Side-chain chemistry at a nanobody interface with the Holliday junction resolvase RecU

A surface that mixes charged groups, histidines and nonpolar side chains sets a binder competing demands: it must cover the nonpolar parts without leaving polar groups buried and unpaired. RecU, a Holliday junction resolvase from Bacillales, presented such a surface to the nanobody studied here. All structures and effects on binding were computed by a predictive model, not measured.

Target sequence, possibly a single domain: MGFEEIITFSNERYDTLGLAVVNKRPTPVKVTKSAGNTVLEGFYESPSTVDYDGIIPGGRGIAFEAKSIAGDRFPLSNLKGHQFEYLLKCHKMGGIAFLLVEFRKQRETFLLPYTALRHYWAAYQQKKGSSIHISDFEIHAYLVPEKRVPVDYLGVVDKLWKASGS

Starting nanobody: QVQLVQSGGGLVQAGGSLRLSCAASVRFSSLILIGWYRQAPGKQRELVADIIPRGKGYYADSGKGRFTISRDNAKNTVYLQMNRLKPEDTAVYYCHALLKRRGGEEAWGQGTQVTVSS

Modelled complex:
Amino acid sequence: MGFEEIITFSNERYDTLGLAVVNKRPTPVKVTKSAGNTVLEGFYESPSTVDYDGIIPGGRGIAFEAKSIAGDRFPLSNLKGHQFEYLLKCHKMGGIAFLLVEFRKQRETFLLPYTALRHYWAAYQQKKGSSIHISDFEIHAYLVPEKRVPVDYLGVVDKLWKASGS
Amino acid sequence: QVQLVQSGGGLVQAGGSLRLSCAASVRFSSLILIGWYRQAPGKQRELVADIIPRGKGYYADSGKGRFTISRDNAKNTVYLQMNRLKPEDTAVYYCHALLKRRGGEEAWGQGTQVTVSS
Repeated sequence: MGFEEIITFSNERYDTLGLAVVNKRPTPVKVTKSAGNTVLEGFYESPSTVDYDGIIPGGRGIAFEAKSIAGDRFPLSNLKGHQFEYLLKCHKMGGIAFLLVEFRKQRETFLLPYTALRHYWAAYQQKKGSSIHISDFEIHAYLVPEKRVPVDYLGVVDKLWKASGS
Repeated sequence: QVQLVQSGGGLVQAGGSLRLSCAASVRFSSLILIGWYRQAPGKQRELVADIIPRGKGYYADSGKGRFTISRDNAKNTVYLQMNRLKPEDTAVYYCHALLKRRGGEEAWGQGTQVTVSS
């Protein structure tokens, strides 16, 4: 079962439990020729968002990219400029934005908050770094537990939006 | 409960400099990041600069080139050096940290007023 399938299962469970409504955005296609219900010709449009977005209790927005990595480095080229920009916009609106990375060899999944991610992205744009090693995820990101669902990113997100000192 | 204790700030003439300090009650290894936000009257709180443990500072456009964030790990203290201050830099400056151990819990300092007169 692939990482995206596990996230889909986790999101469906969250919806059933009333914890979040989070969906995967479909790849937009401009249809140029069809026959009834069948697309015969078309082309992929440039997406303007991230793979996943939704809403959690209280109406707060959530947006993230999810990537599965075979090695021990996340290449920044795996994140497209428009995806980063959408995470930035979500954050600016008071939403919760992050990168969700599975390292398959280590069998660990990390949530890297947008506010840490932007440090790496800035370096990448200046050609001062092209990847993030798993050891930096261990320092600057949160380990995602397997609790209520196989990839329980809300177990981290719930803590991220709670104010300190409550 | 993590405490962020701010010092510095005050009144300065345009073109002048100020240095803000923020002392954390925990070691920086317990934080994802630490830095400053500011809020001017009638405006939303906005990022000024922050720093991750293994990185250089990240700066919002408004202070880029004029502001420098730095840290002293032994004192658990982060500094914001603000140079060539402008009246539009007038705001309450808040130290902010994102905690690692508490799973994304945030901490905020008490705030310090910076006033830049023309």

Numbering is sequential along each chain rather than by an antibody scheme. In the starting model, nanobody Asp50 formed a salt bridge with target Arg118 and a hydrogen bond to target His119, while CDR1 and CDR3 reached target Tyr142. Each design was made from the current lead, initially this nanobody, and compared with it. Mutations were always paired, which limited attribution to either one.

1. The first design combined I32H in CDR1 with I52L in CDR2. Ile32 had rested against target His140, Ala141 and Tyr142, and Ile52 against target His119, Tyr120 and His140. Engineered into the current lead, the mutations were predicted to preserve binding, and the lead was unchanged. The pose shifted: His32 met target Pro113 and hydrogen-bonded to Thr115, while Leu52 exchanged target Tyr120 for Ala116. Losses elsewhere, including the backbone bond from nanobody Leu99 to target Tyr142, may have offset these gains.

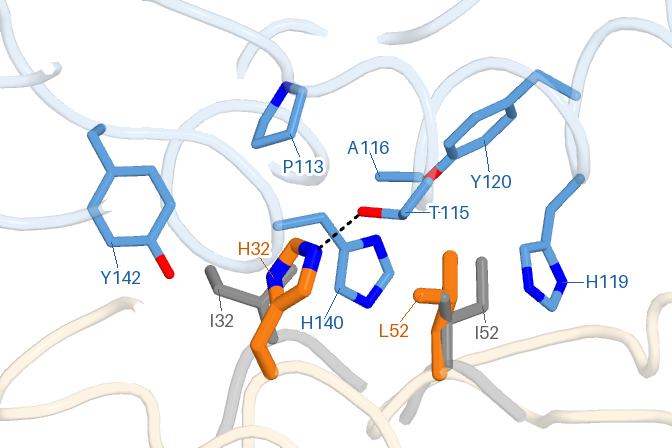
I32H and I52L near target Pro113, Thr115, His119 and His140, with old side chains in gray, new ones in orange and target residues in blue. Dashes in these pictures mark polar contacts in a single prediction; a bond that most other predictions lack is treated as absent in the text.

2. Y58K in CDR2 was paired with E105Q in CDR3. Tyr58 had lain across target Arg118, His119 and Ala122, whereas Glu105 only grazed target Lys159 and Ala163. The predicted interaction suffered greatly, and the pair was discarded. No reliable pose emerged. Replacing a broad aromatic ring with a positive charge beside target Arg118 was a plausible cause, although E105Q may have contributed.

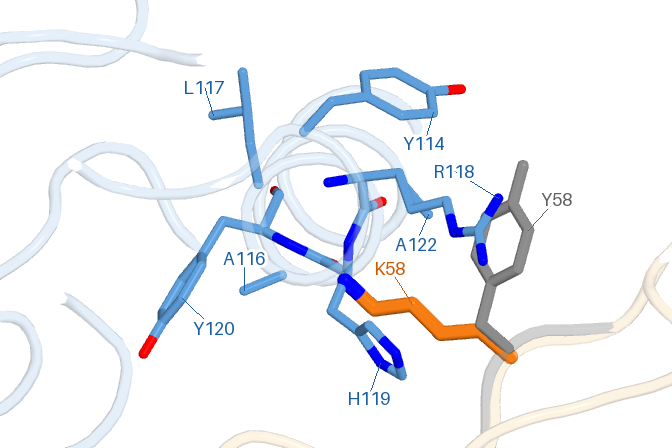
Y58K, overlaid on the earlier pose, beside target Arg118, His119 and Ala122.

3. I52L was next combined with K100R in CDR3. Ile52 had contacted target His119, Tyr120 and His140, and Lys100 had lain against target Ile139, hydrogen-bonding to the backbone of Glu138 and Ile139. The predicted affinity exceeded that of the current lead, and this design replaced it. Leu52 kept the isoleucine's partners and added target Ala116, while Arg100 retained the Ile139 contact and the Glu138 bond. Leucine's branching may have filled this niche more completely, but its effect was not separated from the arginine's.

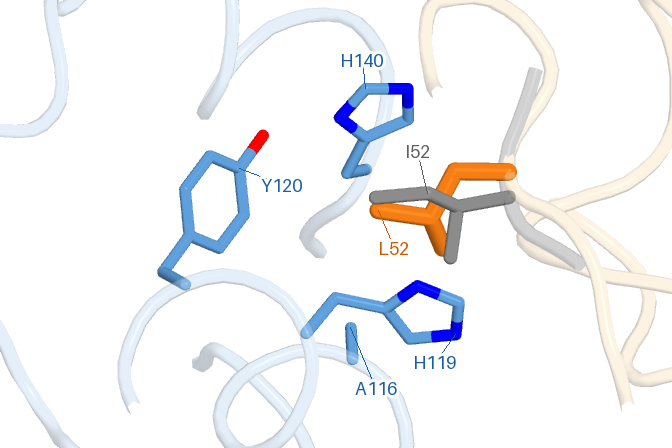
I52L among target Ala116, His119, Tyr120 and His140.

4. L98R and R101Y both altered CDR3. Leu98 had contacted target Pro113, and Arg101 had no consistent partner. Introduced into the current lead, they were predicted to loosen binding sharply and were not retained. The model could not place the variant with confidence. A long, charged side chain at position 98 may have been ill suited to the nonpolar proline ring.

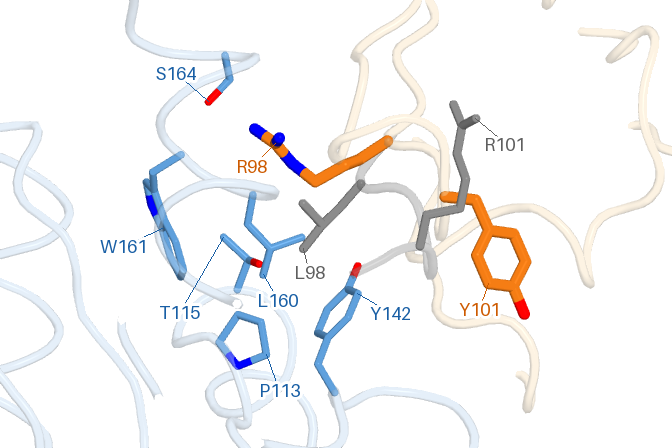
L98R and R101Y near target Pro113, Thr115, Tyr142 and Trp161.

5. R102S and G103L changed adjacent CDR3 positions. Arg102 had made no stable contact, and Gly103 had shared a main-chain hydrogen bond with target Leu160. The modelled interaction benefited, and the variant became the current lead. Ser102 touched target Asp158. Leu103 settled against target Leu111, Tyr142 and Val157, and its backbone bonded to those of Val156 and Asp158. The gain probably came from burying a hydrophobic side chain where glycine had offered none, though the serine may have helped.

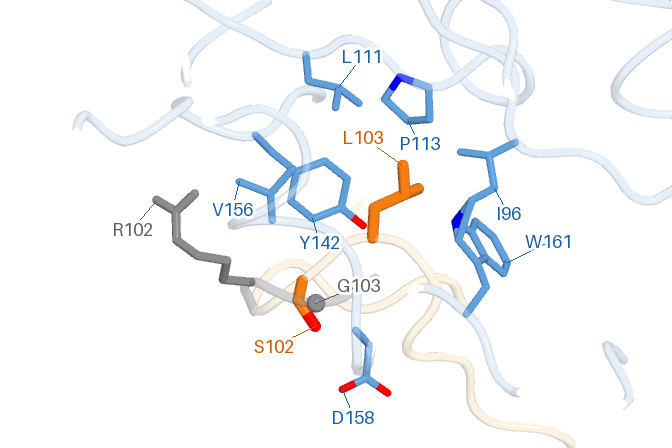
G103L and R102S near target Leu111, Tyr142, Val156 and Asp158, with the earlier binder overlaid on the new pose.

6. R54N in CDR2 accompanied L98I. Arg54 had lain against target Ile139 and made a backbone hydrogen bond with His140, and Leu98 had contacted target Pro113. The predicted affinity trailed far behind that of the current lead, which stood. In a shifted pose, Asn54 hydrogen-bonded to target His140 but left Ile139, and Ile98 merely brushed target Thr115. Nanobody Ile32 also lost target Ala141 and Tyr142. The shorter asparagine and the differently branched isoleucine may each have surrendered useful nonpolar contact.

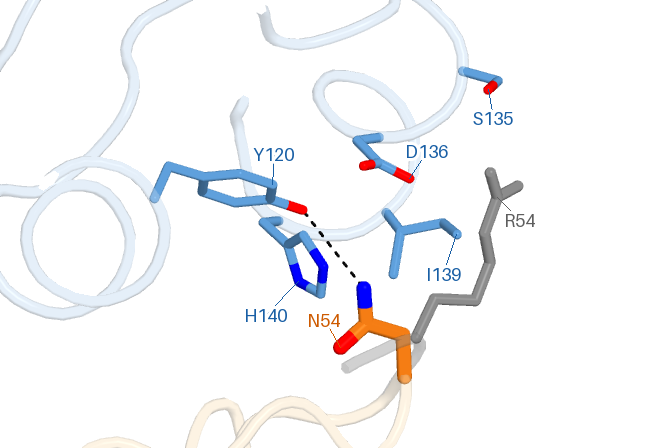
R54N beside target Tyr120, Ile139 and His140.

7. R100S and L103S placed serines in CDR3. Arg100 had contacted target Ile139 and bonded to the backbone of Glu138 and Ile139, while Leu103 had occupied the patch of target Leu111, Tyr142 and Val157. Together the mutations were predicted to loosen binding severely, and both were dropped. Ser100 only skimmed target Tyr142, and Ser103 target Lys159. Serine presumably lacked both the reach of arginine and the nonpolar bulk of leucine.

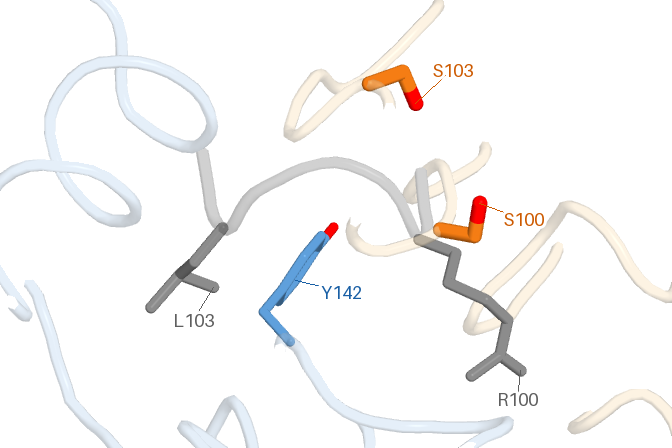
R100S and L103S near target Tyr142, with the earlier binder overlaid on the new pose.

8. R54Y was combined with S102A. Arg54 had engaged target Ile139 and His140, and Ser102 had touched target Asp158. The computed interaction suffered, and the current lead was kept. Tyr54 held target Ile139 but lost the His140 backbone bond, and nanobody Pro53 parted from that isoleucine. Ala102 contacted target Lys159 and made a backbone bond to Tyr142. The rigid ring may have seated CDR2 less well than flexible arginine had.

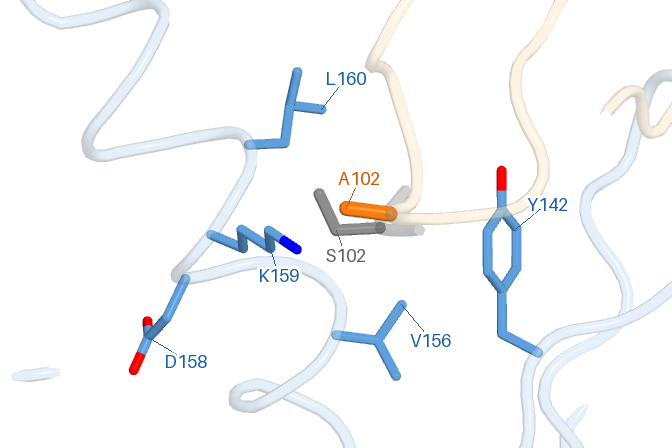
S102A near target Tyr142, Asp158 and Lys159.

9. I32V was paired with E105Y. Ile32 had contacted target His140, Ala141 and Tyr142, and Glu105 now lay against the like-charged target Asp158. The affinity predicted for the pair fell far below that of the current lead, and neither was kept. Val32 lost target Ala141 but gained a backbone bond to His140, and Tyr105 met target Tyr142, Lys159 and Leu160. Any relief of charge repulsion was apparently outweighed, perhaps by disturbance of CDR3: Leu103 lost target Leu111, and Arg100 its bond to target Ile139.

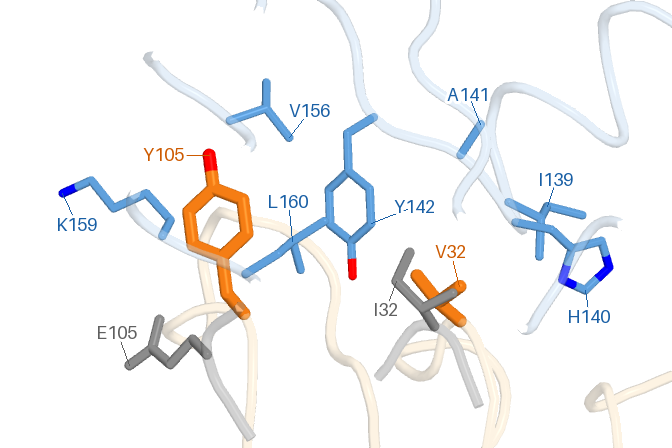
I32V and E105Y near target His140, Tyr142, Lys159 and Leu160.

10. L52Y and G104W introduced aromatic rings into CDR2 and CDR3. Leu52 had sat among target Ala116, His119, Tyr120 and His140, and Gly104 had lightly touched target Asp158. Built into the current lead, the mutations were predicted to weaken binding greatly and were set aside. No dependable pose was obtained. Tyrosine may have overfilled the leucine's niche, or tryptophan may have distorted CDR3.

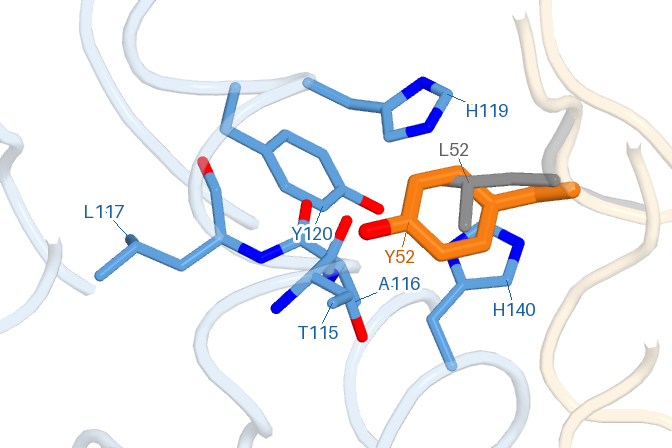
L52Y, overlaid on the earlier pose, among target Ala116, His119, Tyr120 and His140.

11. L52K and G57N both lay in CDR2. Leu52 had occupied the niche between target His119 and His140, and Gly57 had grazed target His119. The predicted interaction suffered heavily, leaving the current lead in place. The binding geometry was uncertain. Burying a charge without an acidic partner was a likely penalty, though the loop may also have needed the flexibility of glycine.

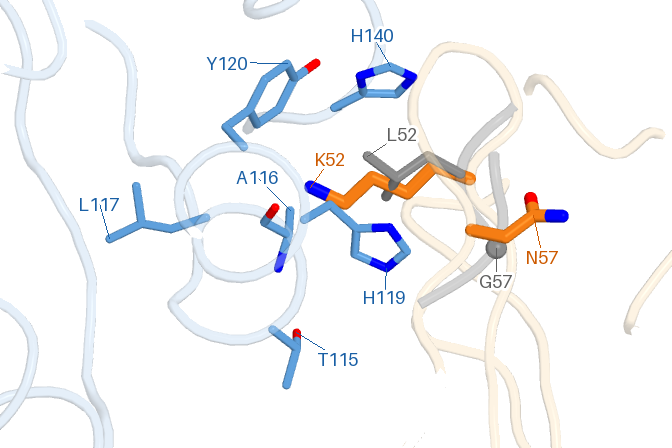
L52K and G57N, overlaid on the earlier pose, near target Ala116, His119 and His140.

12. I51F in CDR2 was joined by L98D. Ile51 had made marginal contact with target His119, and Leu98 had rested on target Pro113. The computed affinity trailed that of the current lead by a wide margin, and the pair was rejected. The pose moved, Phe51 remained peripheral, and Asp98 found no steady partner. Nanobody Lys56 and Leu99 lost their backbone bonds to target His119 and Tyr142, respectively. A carboxylate was probably a poor match for the proline, although Phe51 could have perturbed CDR2.

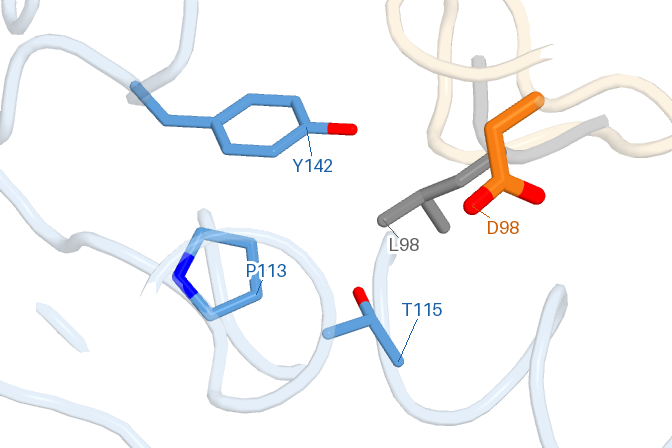
L98D near target Pro113, Thr115 and Tyr142.

13. I32H was combined with K56D in CDR2. Ile32 had contacted target His140, Ala141 and Tyr142, and Lys56 had made a backbone hydrogen bond with target His119. The mutations were predicted to tighten binding, and the variant became the current lead. As the pose shifted, His32 met target Pro113 and Ala116 and hydrogen-bonded to Thr115, while Asp56 kept the bond to target His119. Arg100 gained target Tyr142, Leu103 took over target Pro113 from Leu98, and Leu52 left target Tyr120. Because I32H had been part of a neutral pair in design 1, the gain may have depended on Asp56 or on the remodelled CDR3.

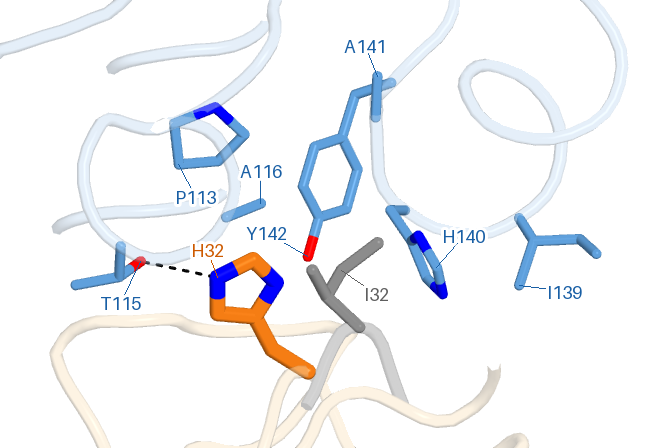
I32H near target Pro113, Thr115, Ala116 and Tyr142.

14. L98I was paired with G104S. Leu98 now only brushed target Thr115, and Gly104 shared a main-chain hydrogen bond with target Leu160. The predicted interaction was essentially unaffected, and the current lead was retained. Ile98 had no steady contact, while Ser104 kept the Leu160 bond and added one to the backbone of target Lys162. Position 98 may have mattered less once Leu103 covered the proline; the added bonding brought no evident net benefit.

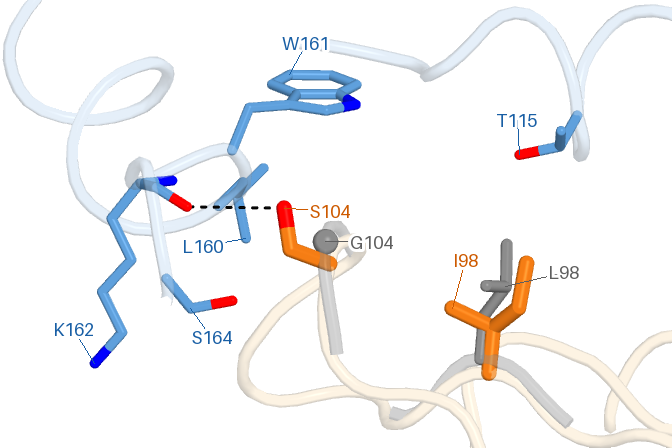
G104S and L98I near target Thr115, Leu160 and Lys162.

15. L52N and L98T exchanged leucines for polar residues. Leu52 had contacted target Ala116, His119 and His140, and Leu98 had grazed target Thr115. The predicted affinity trailed that of the current lead, and the mutations were not adopted. Asn52 kept the histidines but lost target Ala116, Thr98 had no consistent partner, and Arg54 lost its bond to target His140. An amide in a niche suited to hydrocarbon seemed the likelier cause.

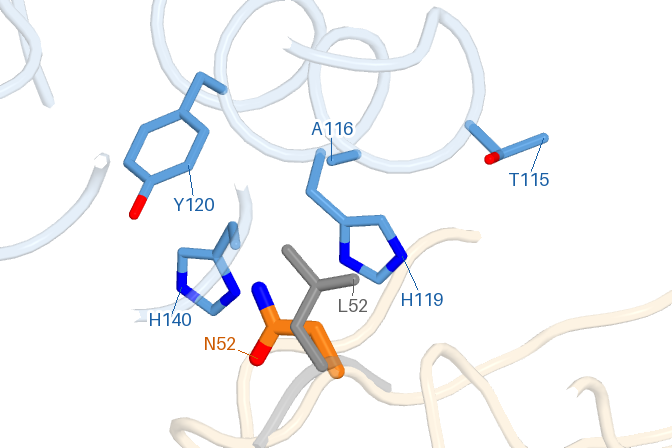
L52N among target Ala116, His119 and His140.

Design 13 was the best overall, with a confidently modelled interface and predicted binding far stronger than at the start. It carried I32H, I52L, K56D, K100R, R102S and G103L.

Final nanobody: QVQLVQSGGGLVQAGGSLRLSCAASVRFSSLHLIGWYRQAPGKQRELVADILPRGDGYYADSGKGRFTISRDNAKNTVYLQMNRLKPEDTAVYYCHALLRRSLGEEAWGQGTQVTVSS

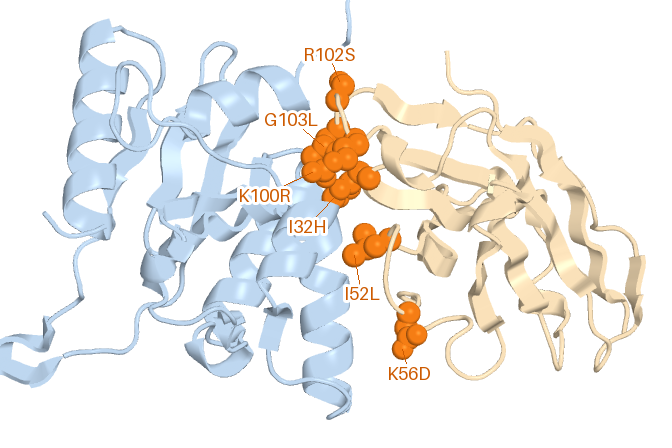
The final complex, with the target in pale blue, the nanobody in pale orange and side chains that differ from the start as orange spheres.

The predictions favored a binder whose CDR2 covered the target helix around His119 and reached His140. There, Asp50 paired with target Arg118, aromatic Tyr58 lay over the helix, a branched aliphatic residue at position 52 filled the niche beside target Ala116, and long, flexible Arg54 contacted target Ile139. In CDR1, His32 supplied a hydrogen bond to target Thr115 in a design that also carried Asp56. CDR3 was best served by a long hydrogen-bond donor at position 100, directed at the target backbone around Ile139, and by hydrophobic Leu103 against target Pro113, Leu160 and Trp161, followed by a small residue at position 104. Subject to the pairing of mutations, the predictions argued against aromatic, charged or polar residues at position 52, charge at position 98, lysine at position 58, asparagine or tyrosine at position 54, bulky rings at positions 104 and 105, and shortening positions 100 and 103 to serine.